Target, a ricin B lectin domain-containing protein from Blattodea (possibly one domain of it): MTFYIQSVHSGKYLDVKDNNENPGAEVIIYDFHGGKNQQWKYKDGMIISKLNGLALDIQGGSENGKIILWDKHGGDNQKWHFDEDFTIRSGLGFVLDVEKSATDNNSGLLAFSKHGKDNQKFRIVPADD

Starting binder, a nanobody numbered sequentially rather than by an antibody scheme: ELQLVESGGGLVQAGGSLTVSCAASGFTFEDYAMGWSRQAPGKERELVAYIIFDSYARYEDTVKGRFTISRDNAKNTLYLQMNSLKPEDTAMYYCARLKGRRLRVDYWGQGTQVTVSG

The site lay mostly on the target's strands. The binder's CDR2 loop covered a hydrophobic patch around target Met1, Phe3, Tyr42, Phe82 and Ile124, while CDR3 followed target Val125 and Pro126 toward the acidic Asp128 and Asp129. Nothing was measured: all structures and effects on binding were a model's predictions. Each candidate was built on the baseline, the best design so far, and compared with it.

## Candidate 1: G100K/R101W

In CDR3, Gly100 grazed target Pro126 through Asp128. Arg101 lay against target Tyr4, Phe32 and Val125 and shared a backbone hydrogen bond with Pro126. The predicted effect was strongly negative. The binder could not be placed reliably, and neither substitution could be singled out.

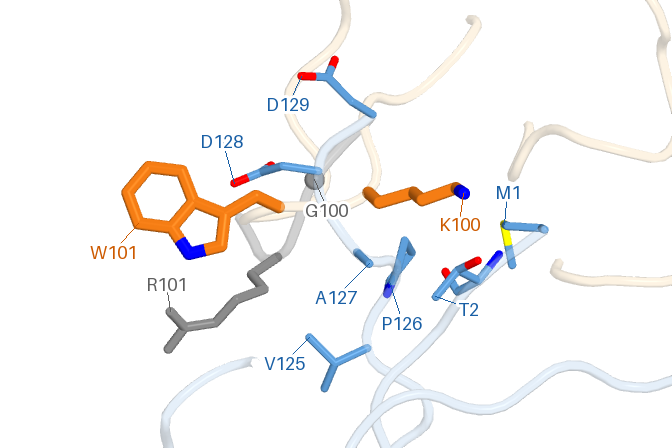
G100K/R101W overlaid on the baseline pose near target Met1 and Val125 through Asp129, with old side chains gray, new ones orange and target residues blue. Only one of the repeated predictions is pictured each time, with dashes for its possible hydrogen bonds; a bond that most other predictions lack is treated as absent in the text.

## Candidate 2: Y56M/G100L

Tyr56 in CDR2 touched target Phe82, Arg123 and Ile124, hydrogen-bonding to the Ile124 backbone; Gly100 skimmed the target's tail. The pair was predicted to be very harmful, leaving no dependable pose. The lost hydroxyl or added bulk in CDR3 could have been responsible.

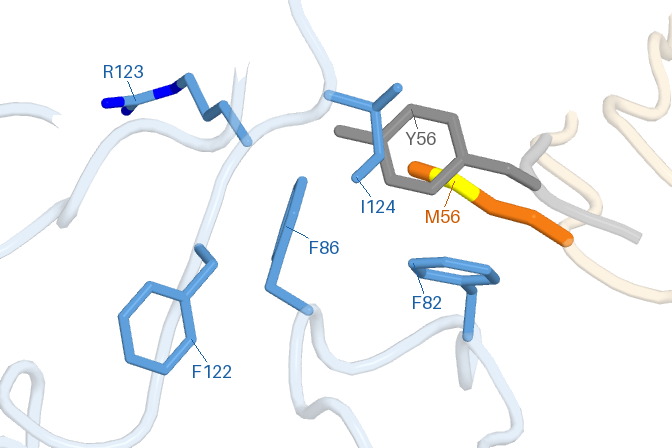
Y56M beside target Phe82, Arg123 and Ile124.

## Candidate 3: Y56F

This substitution removed only the hydroxyl through which Tyr56 bonded to target Ile124. Its predicted effect was sharply negative, and the binder's placement became uncertain. Since the ring remained, the hydrogen bond probably helped anchor CDR2.

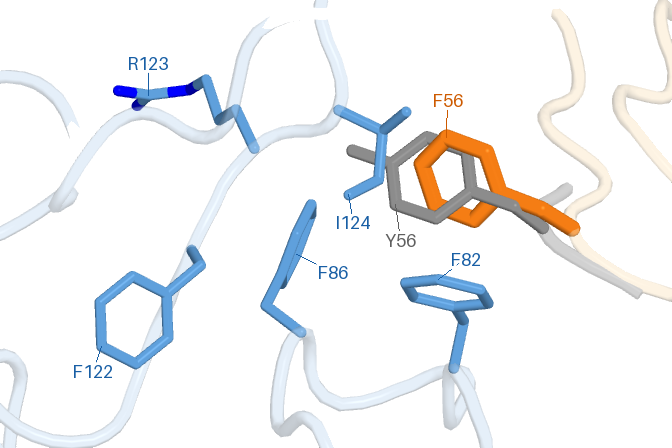
Y56F near target Phe82, Arg123 and Ile124.

## Candidate 4: Y32S/L98P

Tyr32 in CDR1 brushed target Met1, while Leu98 in CDR3 had no lasting target contact. Together the substitutions were predicted to be helpful, and both entered the baseline. Their own contacts were unchanged, so the benefit may have come through loop shape, which proline restricts.

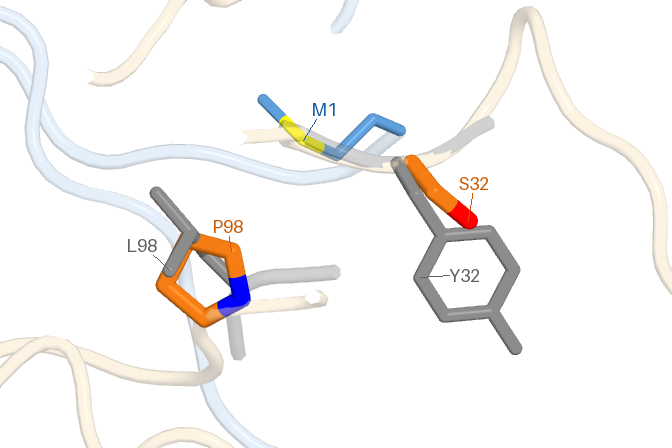
Y32S/L98P with target Met1.

## Candidate 5: D31N/G100E

Asp31 in CDR1 lightly touched target Met1, and the Gly100 backbone now hydrogen-bonded to target Asp128. A large negative effect was predicted, with no credible pose. Glutamate might have been repelled by the acidic tail, or any side chain might have disturbed the loop, but D31N could also have contributed.

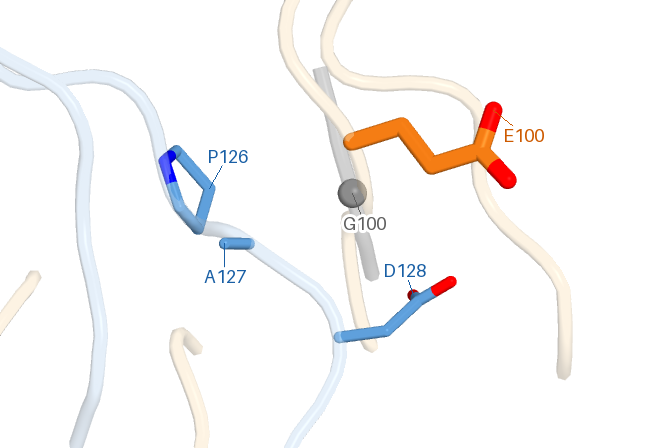
G100E beside target Pro126, Ala127 and Asp128.

## Candidate 6: Y56W/K99D

Tyr56 rested on target Arg123 and Ile124, bonding to the latter's backbone, while Lys99 in CDR3 just reached target Asp128 and Asp129. The change was predicted to be severely harmful. No reliable pose emerged; losing the hydroxyl and placing an acid near acids were both plausible causes.

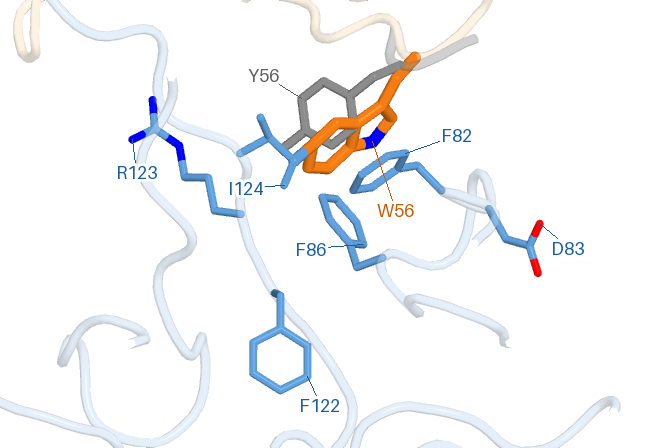
Y56W near target Phe82, Arg123 and Ile124.

## Candidate 7: G100N/R101I

Gly100 bonded to target Asp128, and Arg101 contacted target Tyr4, Phe32, Val125 and the Pro126 backbone. The predicted effect was strongly negative. Asn100 touched Asp128 without the hydrogen bond, yet Ile101 kept its predecessor's contacts and added target Tyr13. Binder Tyr50 and Arg58 also gained contacts. Losing glycine's bond and flexibility, or arginine's charge, may have outweighed these gains.

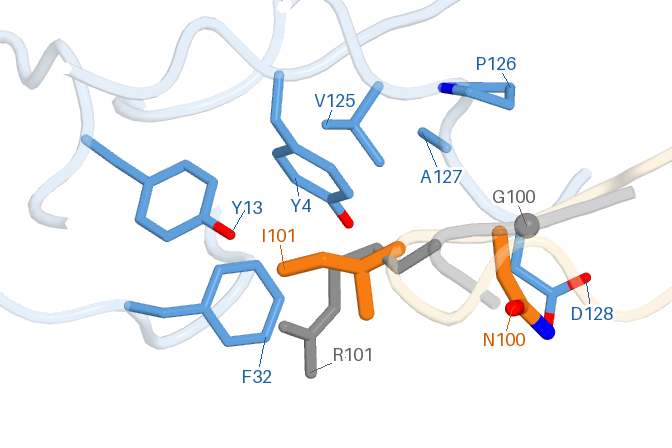
G100N/R101I among target Tyr4, Tyr13, Phe32, Val125 and Asp128.

## Candidate 8: F53L/R102G

Phe53 in CDR2 sat among target Met1, Phe3, Tyr42, Phe82 and Ile124; Arg102 in CDR3 had no stable target partner. The predicted effect was positive, and both substitutions were carried forward. Leu53 retained all those contacts except Ile124, while binder Arg101 gained packing and a hydrogen bond with target Tyr13. Leucine may have fitted more easily, or glycine may have let CDR3 settle.

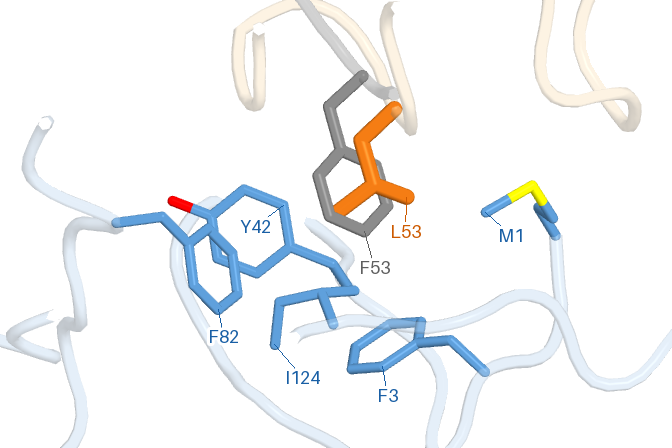
F53L among target Met1, Phe3, Tyr42, Phe82 and Ile124.

## Candidate 9: Y56W

Tyr56 now touched target Phe82 and Ile124, still bonding to the Ile124 backbone. Tryptophan alone was predicted to be harmful. It kept the packing and added target Arg123 but lost the hydrogen bond, suggesting that a larger ring could not replace a well-placed hydroxyl.

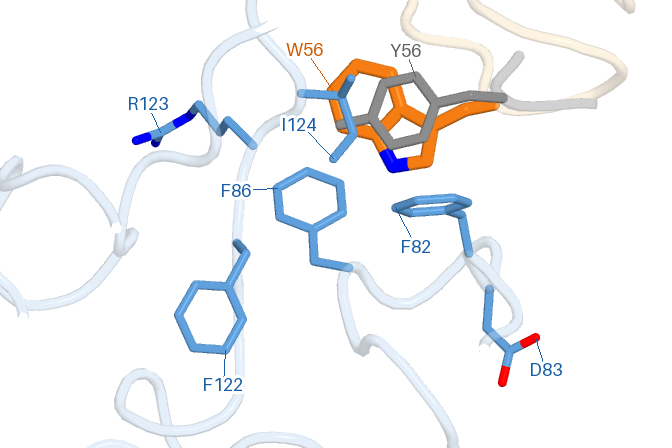
Y56W with target Phe82, Arg123 and Ile124.

## Candidate 10: S32Y/D54E

Ser32 grazed target Met1, and Asp54 in CDR2 made no persistent target contact. The pair had a negative predicted effect. Neither new residue engaged the target further. Binder Ala33 and Gly100 gained contacts with target Pro126, but Leu53 lost target Phe3, perhaps reflecting a poorer seat on the hydrophobic patch.

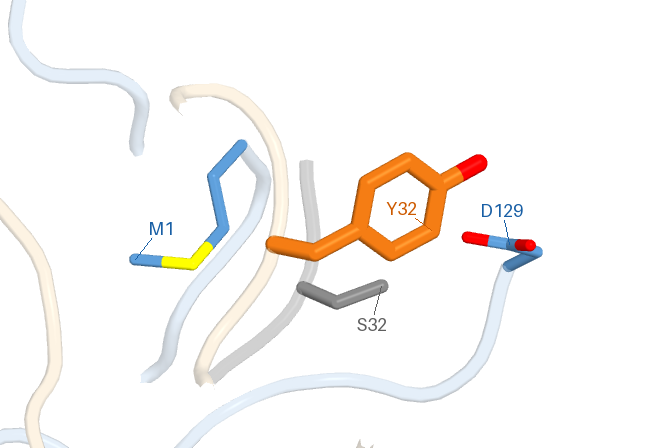
S32Y near target Met1 and Asp129.

## Candidate 11: D54P

Asp54, without a steady target partner, became proline. This was predicted to be helpful and joined the baseline. Pro54 also stayed off the target, but binder Ile52 gained contact with target Val125. Proline may have held CDR2 in a favorable shape.

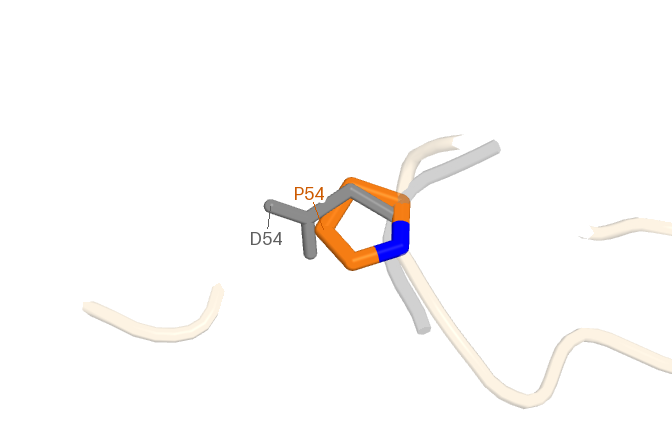
D54P, with no target residue close enough to draw.

## Candidate 12: I52F/L53Y

Ile52 lay against target Met1 and Ile124 through Pro126, and Leu53 against target Met1, Phe3, Tyr42 and Phe82. The two aromatics were predicted to be very harmful. Phe52 added target Phe3; Tyr53 hydrogen-bonded to the backbones of target Met1 and Tyr42 but lost Phe82. Two large rings possibly crowded the patch.

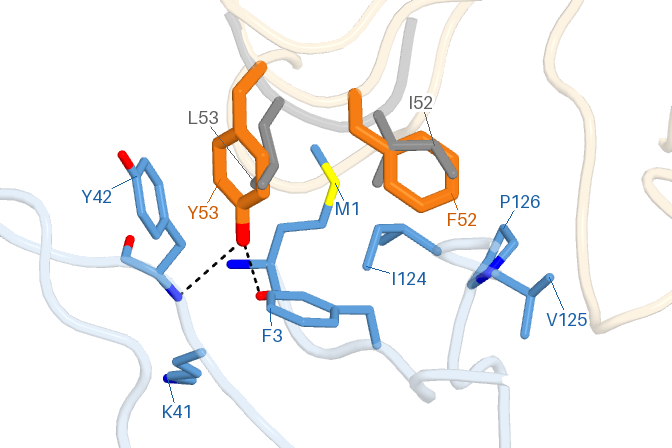
I52F/L53Y among target Met1, Phe3, Tyr42 and Ile124 through Pro126.

## Candidate 13: D31T

In this baseline, Asp31 hydrogen-bonded to the backbone of target Met1. Threonine's predicted effect was negative. It only brushed target Met1 and Asp128, and the missing bond likely cost more than binder Ala33 gained by touching target Pro126.

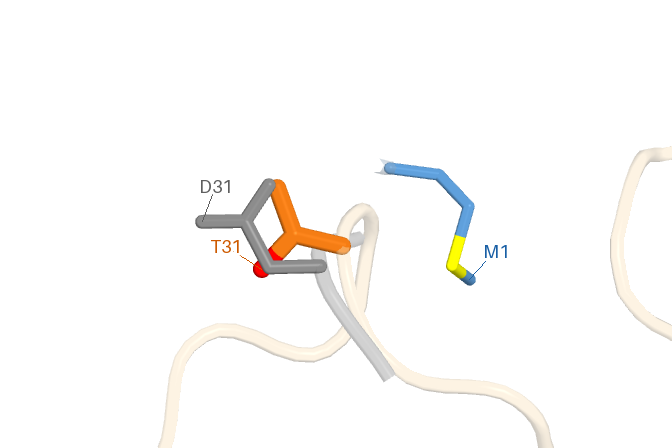
D31T beside target Met1.

## Candidate 14: R58W

Arg58 in CDR2 leaned on target Phe86 and hydrogen-bonded to the Asp83 backbone. Replacing it was predicted to be highly harmful. Trp58 held no steady target contact. Despite gains at binder Ala33 and Tyr50, Asp31 and Leu53 lost their hold on target Met1, and Ile52 lost target Val125. Arginine's long, polar side chain probably helped orient the binder.

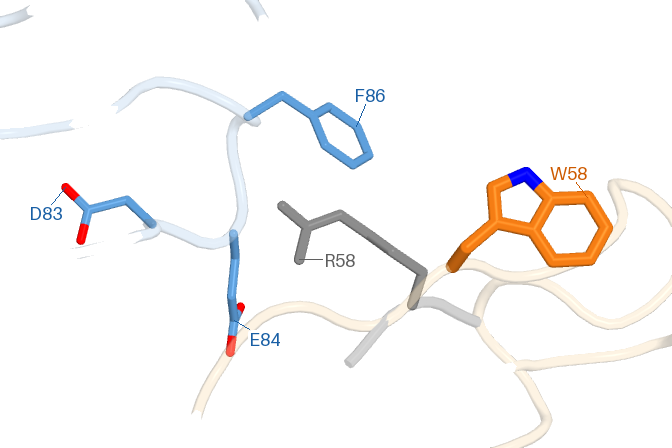
R58W near target Asp83, Glu84 and Phe86.

## Candidate 15: D31I/S32R

Asp31 bonded to target Met1, while Ser32 skimmed target Met1 and Asp128. The prediction was strongly negative. Both new residues merely grazed Met1, and binder Lys99 lost the salt bridge it now made with target Asp128. Those two lost polar links offered a likely explanation.

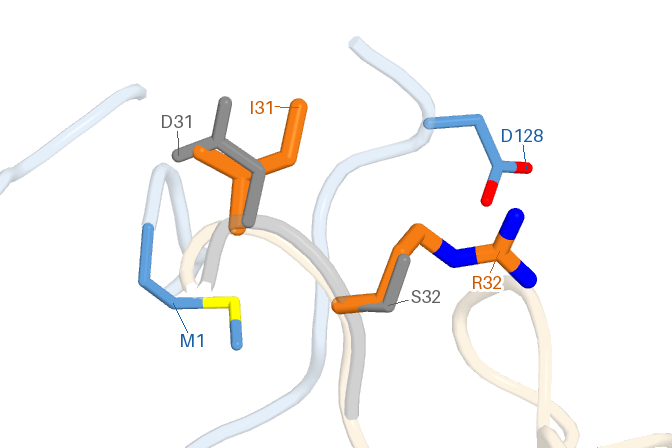
D31I/S32R with target Met1 and Asp128.

## Candidate 16: R101Y

Arg101 stretched across target Tyr4, Tyr13, Phe32 and Val125, hydrogen-bonding to Tyr13. Tyrosine was predicted to be very harmful. It retained only Val125, and the salt bridge from binder Lys99 moved from target Asp128 to Asp129. Arginine's reach and charged tip, which can interact with aromatic rings, probably suited this cluster.

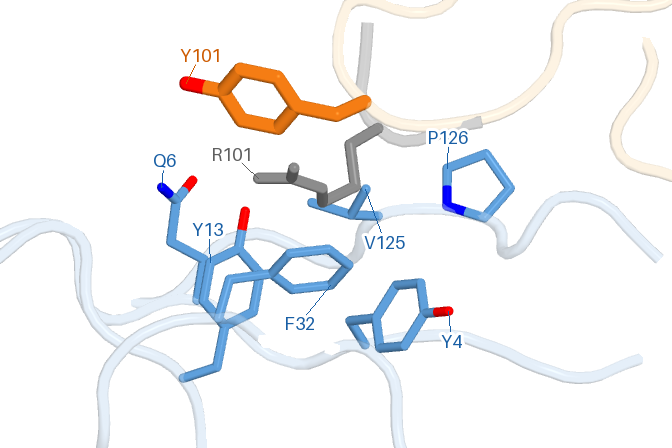
R101Y among target Tyr4, Tyr13, Phe32 and Val125.

## Candidate 17: D31F/I52T

Asp31 bonded to target Met1, and Ile52 covered target Met1 and Ile124 through Pro126. The predicted effect was large and negative, with no trustworthy pose. Losing either the hydrogen bond or hydrophobic surface could have accounted for it.

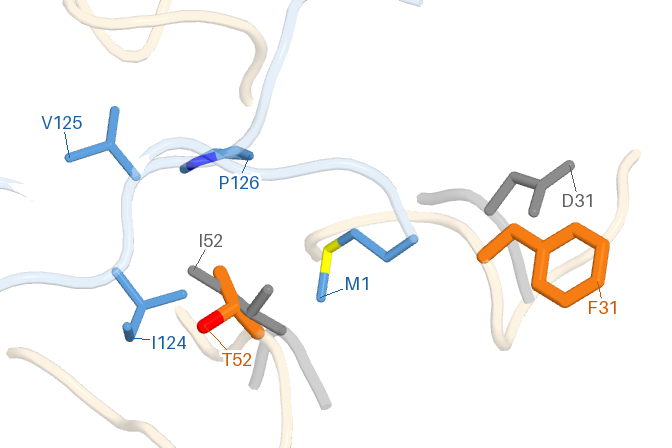
D31F/I52T near target Met1, Ile124, Val125 and Pro126.

## What the predictions favored

The best design was candidate 11, carrying Y32S/F53L/D54P/L98P/R102G: ELQLVESGGGLVQAGGSLTVSCAASGFTFEDSAMGWSRQAPGKERELVAYIILPSYARYEDTVKGRFTISRDNAKNTLYLQMNSLKPEDTAMYYCARPKGRGLRVDYWGQGTQVTVSG

It was predicted to bind far better than the starting nanobody, with a confidently modelled interface.

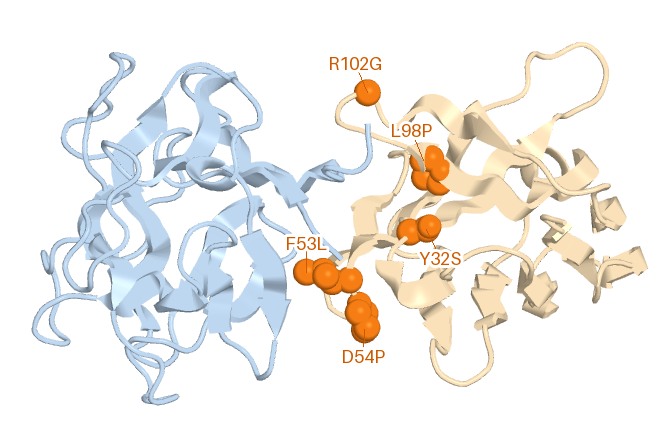
The final complex, with the target pale blue, the binder pale orange and side chains that differ from the start as orange spheres.

The predictions favored medium-sized aliphatic side chains, binder Ile52 and Leu53, on the target's hydrophobic patch. Around them, three polar side chains bonded to the target's backbone: Asp31 to Met1, Tyr56 to Ile124 and Arg58 to Asp83. In CDR3, they favored Arg101 against the target's aromatic cluster, with positively charged Lys99 and small Gly100 at target Asp128. Binder Leu103, never varied, covered target Pro126.

Predicted gains came from candidates that mostly altered loop positions with little direct contact, though only D54P was isolated. The predictions argued against removing the binder's Tyr56 hydroxyl, replacing Asp31, or exchanging Arg58 or Arg101 for an aromatic residue. On the weaker evidence of paired substitutions, they also disfavored a side chain at binder position 100, an acid at 99, a polar residue at 52, and large rings at both 52 and 53.